Scientist: The target is an HPr-rel-A system PqqD family peptide chaperone from Chromatiales: MNSGTHRWSVLPDTVLHWYCADDETLVYYEQAGTTHLLTATSAEALRFLEYNEANIGELVAVVSQTLTLDVDGDDEFFFLMEALVEQLQKLGLIEACAH

The starting nanobody is: QVQLQESGGGLVQAGESLRLSCAASGGTSGIWTRGWFRQAPGKEREFVASIMSFRGPTYAMDFVKGRFTISRDNSKNTLYLQMNSLKPEDTAVYYCAAGRDLIFYNLEESYDYWGQGTQVTVSS

Co-folded model of the target and the binder:
Amino acid sequence: MNSGTHRWSVLPDTVLHWYCADDETLVYYEQAGTTHLLTATSAEALRFLEYNEANIGELVAVVSQTLTLDVDGDDEFFFLMEALVEQLQKLGLIEACAH
Amino acid sequence: QVQLQESGGGLVQAGESLRLSCAASGGTSGIWTRGWFRQAPGKEREFVASIMSFRGPTYAMDFVKGRFTISRDNSKNTLYLQMNSLKPEDTAVYYCAAGRDLIFYNLEESYDYWGQGTQVTVSS
Repeated sequence: MNSGTHRWSVLPDTVLHWYCADDETLVYYEQAGTTHLLTATSAEALRFLEYNEANIGELVAVVSQTLTLDVDGDDEFFFLMEALVEQLQKLGLIEACAH
Repeated sequence: QVQLQESGGGLVQAGESLRLSCAASGGTSGIWTRGWFRQAPGKEREFVASIMSFRGPTYAMDFVKGRFTISRDNSKNTLYLQMNSLKPEDTAVYYCAAGRDLIFYNLEESYDYWGQGTQVTVSS
């Protein structure tokens, strides 16, 4: 599990402002001056990574528990989380930590 | 290549319901998000609803004031939009779409594959 051994976190200079209304999550990404409506999965991953490091397995556990998803024995959610992390990194929101 | 085919459009009277279907065929590897957009004459295409596609529990994000519900049937690889209490302003061509983006659910550029559209006309 290659992606499961890398640890991820939100970039130190990233400032995120969170707004929640009626099951919608908005984030204001200050460096770009943009406001985005995020999927629940991406929002919960970013919230956790804002103050924590995590590998893919830990993200799967936290996000699935927070969203009350039954993912036991479901490799597909692990692959989804790998793809999500890759997309967040490409946007410049998170980075792989050393080690 | 994913191919998307909408059906279920038509002419209805205000207050009635319609269910749109979107059958997907071809390889769906790496397709995480499916959604509905609509375009009224002379207007830009706008987001209606989306749902994440993955094995296991499904969650949905509804852009609706309680009238539209998005759902899917994984055994048929089909996405649905149940439209209740239809109003004349809901008249539009409805498009289903599929994409790889897991982050943003309402942006057209996040969807890589599009159906041809199905016309919904709501008369008063």

Where do they meet?

Colleague: Numbering each chain sequentially, the binder's CDR3 lies along the target's H36–L38 strand and T39, with L102 and I103 against the helix running through L80, L84 and L91. Binder W32 in CDR1 and F54 in CDR2 also meet that helix, while Y59 in CDR2 rests on target A40. All structures and binding effects here are computed, with no experimental test.

Scientist: What about changing binder F to V at position 54 and Y to W at 105?

Colleague: Predicted binding is weaker. V54 keeps target E76 and L80 but loses F77. In CDR3, W105 retains its packing and adds hydrogen bonds to the backbone of target L37 and L38. Neither change is isolated, so the cause is unclear.

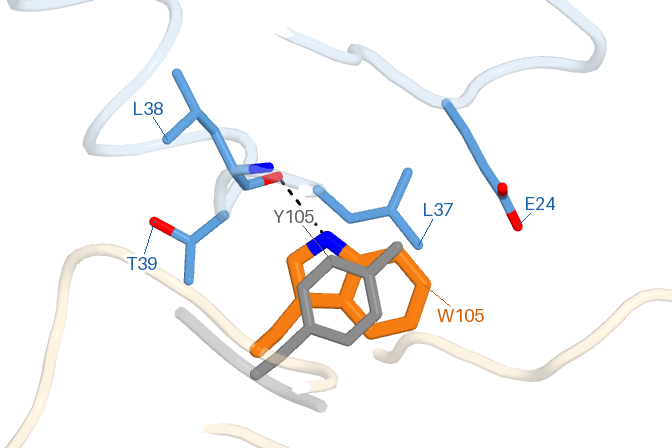
Y to W at 105 beside target L37, L38 and T39, with the old side chain gray, the new orange and the target blue. Dashes in these pictures mark polar contacts in a single prediction; the text counts only contacts that most of the models share.

Scientist: And G to S at 56 with R to M at 100?

Colleague: Predicted affinity is about the same. S56 only grazes target L69, and M100 keeps the hydrogen bond to target Q87, which uses the binder's backbone. New contacts elsewhere, including a salt bridge from binder K65 to target D23, bring no net benefit. The parent stays.

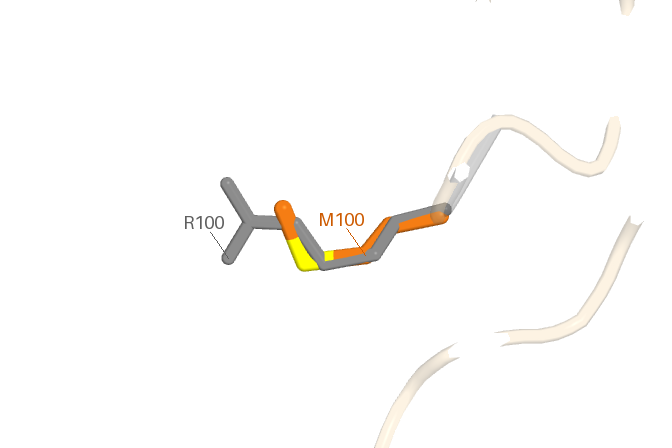
R to M at 100, with no target residue near enough to draw.

Scientist: L to I at 102 with F to L at 104?

Colleague: This mutant is predicted to bind far more weakly, and has no reliable placement. In the parent, L102 packs against target L80, A83 and L84, and F104 against H36, L38 and L91. Both replacements are hydrophobic, so shape may matter at one position or both.

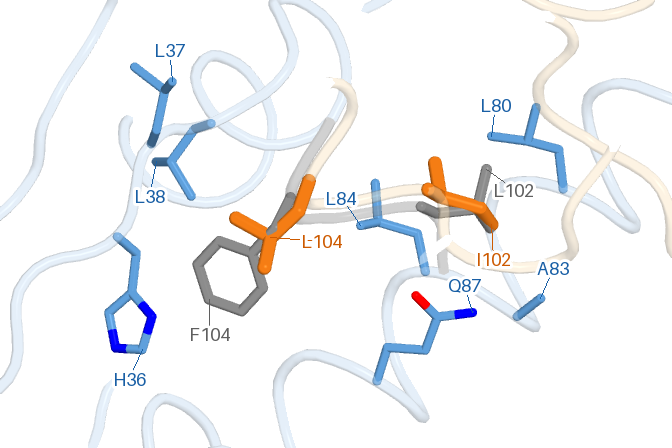
L to I at 102 and F to L at 104, near target H36, L38, L80 and L84.

Scientist: Y to A at 59?

Colleague: That is expected to reduce affinity. The tyrosine rests on target A40, whereas alanine makes no lasting contact, presumably because it is too short.

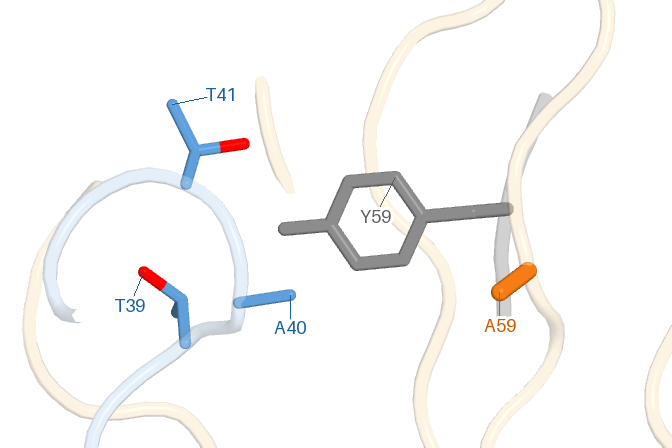
Y to A at 59, beside target T39, A40 and T41.

Scientist: I to L at 103 with N to D at 106?

Colleague: Predicted binding is much weaker. L103 keeps the backbone pairing with target T39 and gains L84, but loses both packing and a hydrogen bond at S42. D106 still touches target L37. Either the altered branching or the new charge could be responsible.

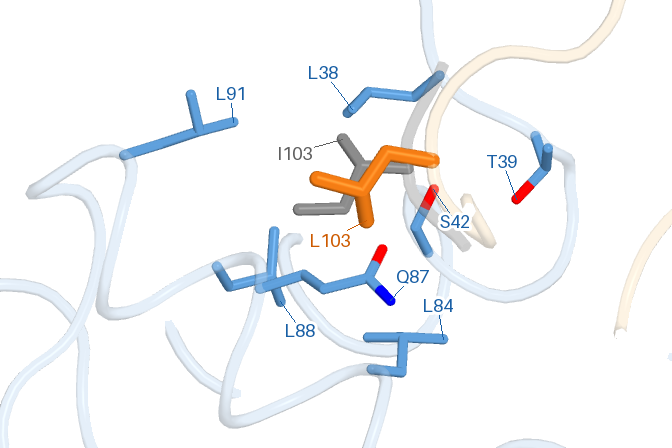
I to L at 103, among target S42, L84, L88 and L91.

Scientist: Y to N at 105?

Colleague: It is predicted to weaken binding greatly. Tyrosine lies across target L37, L38 and T39, while asparagine holds only T39. A small polar side chain probably cannot cover those leucines as a ring does.

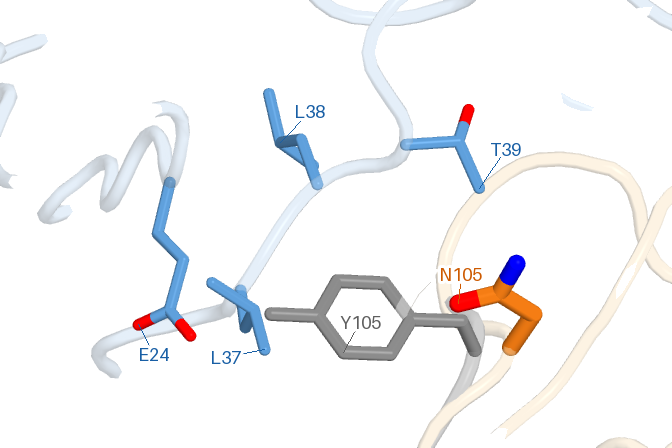
Y to N at 105, beside target L37, L38 and T39.

Scientist: I to H at 103?

Colleague: The mutant is expected to bind much more weakly, with no trustworthy pose. Isoleucine sits against target S42, Q87, L88 and L91, a leucine-lined spot that may suit a polar ring poorly.

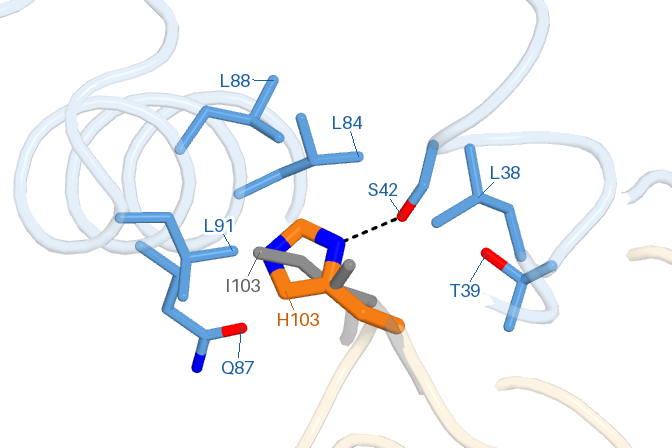
I to H at 103, near target S42, Q87, L88 and L91.

Scientist: L to G at 102?

Colleague: Predicted binding is far weaker, and the complex is uncertain. Glycine removes the side chain that meets target L80, A83 and L84. It may also loosen the backbone that hydrogen-bonds to target T39 and Q87.

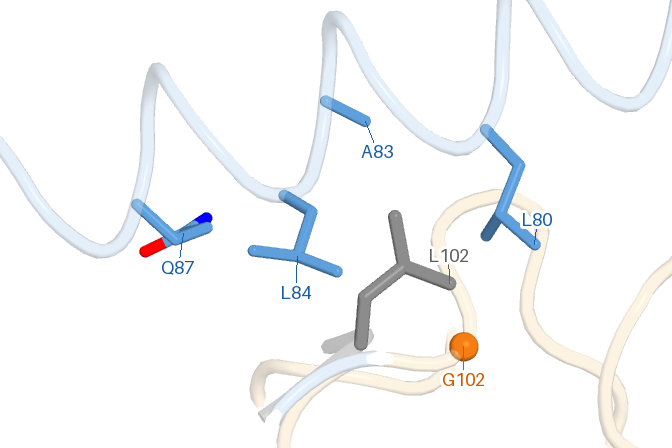
L to G at 102, facing target L80, A83, L84 and Q87.

Scientist: What if W to A at 32 accompanies L to G at 102?

Colleague: The pair is expected to reduce affinity sharply, and no convincing pose emerges. Alanine removes the ring covering target F79, L80 and A83. But G102 alone already has a large effect, so W32's own contribution is unknown.

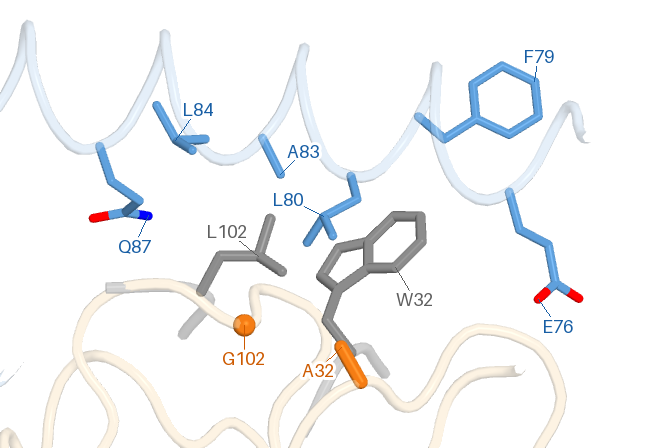
W to A at 32 and L to G at 102, near target F79, L80, A83 and L84.

Scientist: I to K at 103 with F to L at 104?

Colleague: Predicted binding is much weaker, with an unresolved placement. Lysine would bring a charge toward target L88 and L91, which is plausibly costly, though the loss of the ring beside target H36 could contribute.

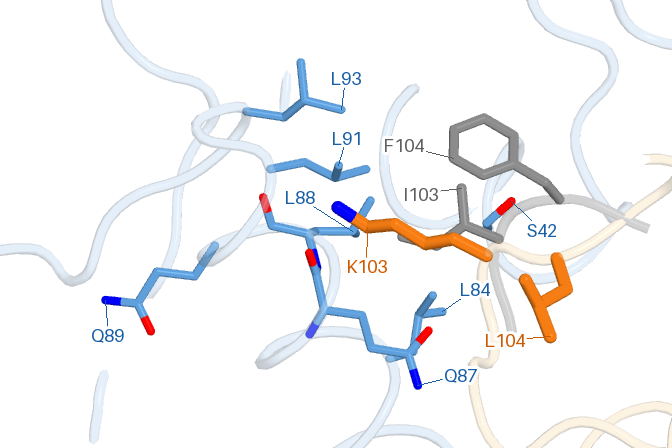
I to K at 103 and F to L at 104, laid onto the parent's pose near target L84, L88 and L91.

Scientist: I to F at 103?

Colleague: This is predicted to weaken binding severely, leaving no dependable pose. Phenylalanine is hydrophobic, so greasiness alone seems insufficient. Taken with histidine, it suggests that a ring fits badly where isoleucine meets target S42, L88 and L91.

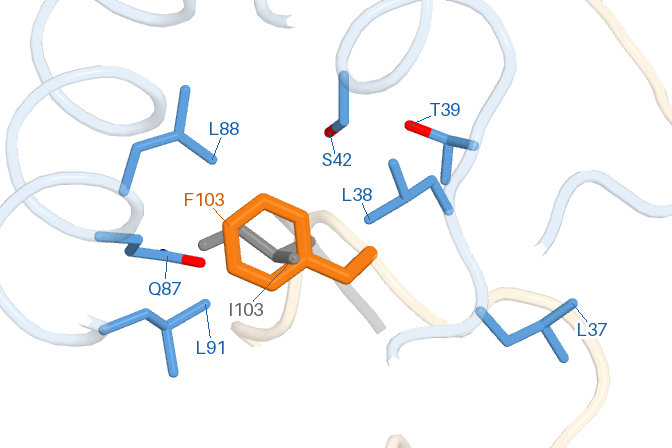
I to F at 103, among target L38, S42, L88 and L91.

Scientist: Y to R at 59?

Colleague: The mutant is predicted to bind far more weakly and cannot be placed with confidence. A flexible, charged chain may be a poor substitute for the ring on target A40, though the contacts don't explain why it fares worse than alanine.

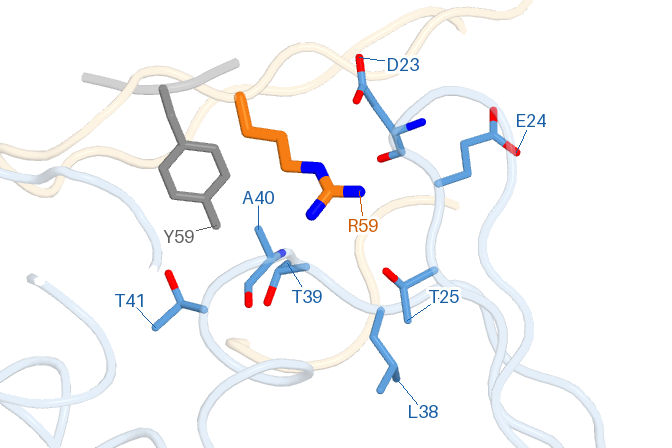
Y to R at 59, laid onto the parent's pose near target D23, E24 and A40.

Scientist: F to D at 104?

Colleague: That is expected to enhance affinity. Phenylalanine packs against target H36, L38 and L91. Aspartate gives up the leucines but hydrogen-bonds to H36 and to the backbone of L37, with which its own backbone also pairs. Binder I103 loses its hydrogen bonds to target T39 and S42 but now packs against L38, and binder M52 and D101 pick up target T39 and Q87. A strand edge offers hydrogen-bonding groups, which may explain why a polar residue suits it. This mutant becomes the parent.

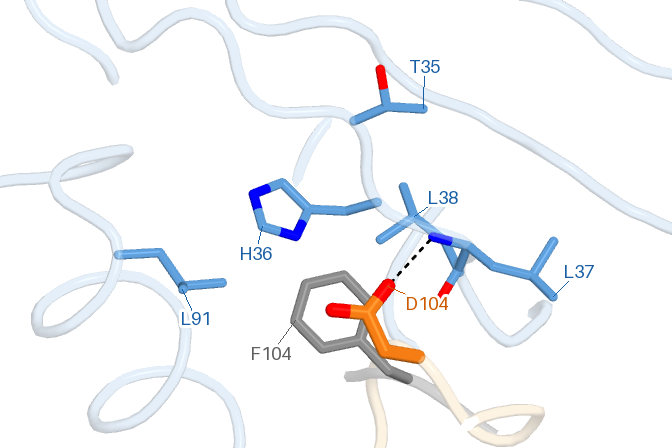
F to D at 104, beside target H36, L37, L38 and L91.

Scientist: From there, D to N at 104 with Y to A at 105?

Colleague: Predicted binding is far weaker. N104 keeps a hydrogen bond to target L37's backbone but loses H36 and the backbone pairing. A105 only brushes L37 and T39. Losing the ring could account for much of this, as with asparagine at 105, but the two changes can't be separated.

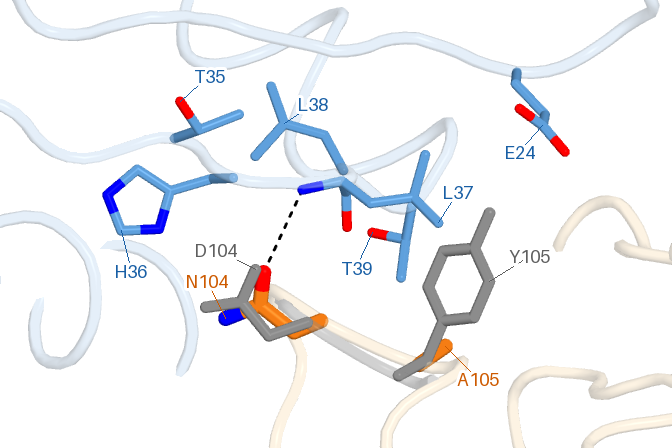
D to N at 104 and Y to A at 105, along target H36 to T39.

Scientist: F to N at 54?

Colleague: Predicted affinity is essentially unchanged. In this parent, F54 touches target L69, V71, E76 and F77, while asparagine makes no persistent contact. That packing appears dispensable here. The parent is kept.

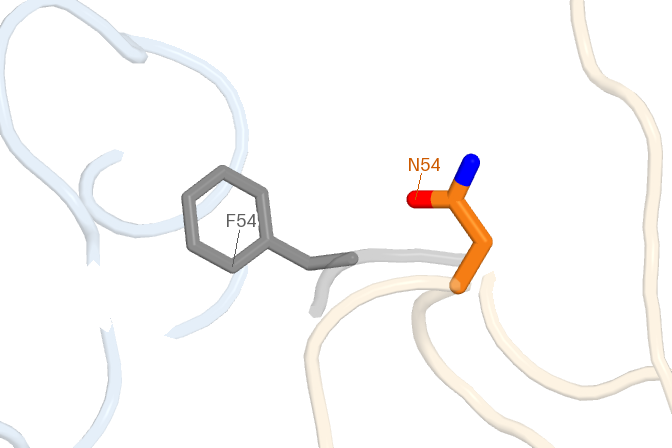
F to N at 54, with the parent laid onto the mutant's pose and no target residue close enough to show.

Scientist: S to R at 53 with F to I at 54?

Colleague: This mutant is predicted to bind more tightly. In CDR2, S53 hardly reaches target E76, whereas R53 packs against it and forms a salt bridge. I54 sits against target F77 and L80. Binder R55 also gains a hydrogen bond to target T68's backbone, and framework K65 a salt bridge to target E24. Charge pairing is a plausible reason, though neither change is tested alone. Both are kept.

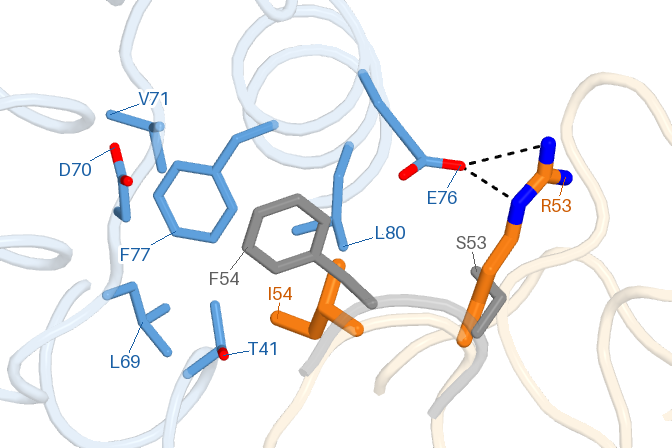
S to R at 53 and F to I at 54, near target E76, F77 and L80.

Scientist: Which design is best overall?

Colleague: That one, carrying R53, I54 and D104. Its modelled interface is confident, and its predicted binding is much stronger than the starting nanobody's. Its sequence is: QVQLQESGGGLVQAGESLRLSCAASGGTSGIWTRGWFRQAPGKEREFVASIMRIRGPTYAMDFVKGRFTISRDNSKNTLYLQMNSLKPEDTAVYYCAAGRDLIDYNLEESYDYWGQGTQVTVSS

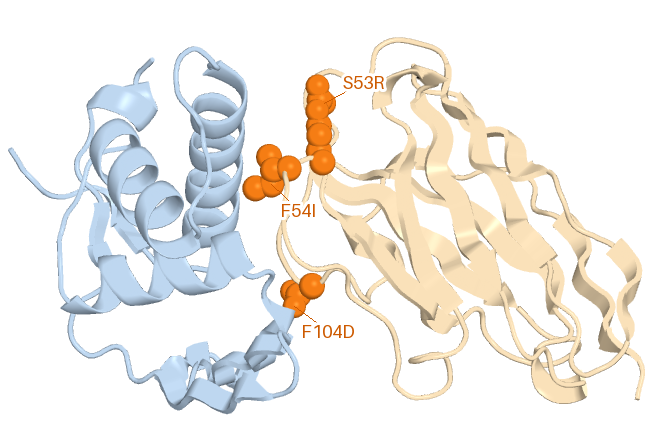
The final complex, with the target pale blue, the binder pale orange and the changed side chains as orange spheres.

Scientist: So what does this target want from a binder?

Colleague: The predictions favor an interface centered on CDR3. They favor leucine at binder position 102 and isoleucine at 103 against the target's leucine-rich helix, aspartate at 104 to hydrogen-bond with target H36 and the strand edge, and tyrosine at 105 across target L37 to T39. In CDR2, they favor tyrosine at 59 beside target T39 and A40 and, as a pair, arginine at 53 facing target E76 with isoleucine at 54, although 54 also tolerates asparagine.

They argue against glycine at 102, rings at 103, small side chains at 105, and alanine or arginine at 59. Leucine and lysine at 103 also look risky, but appear only alongside other changes.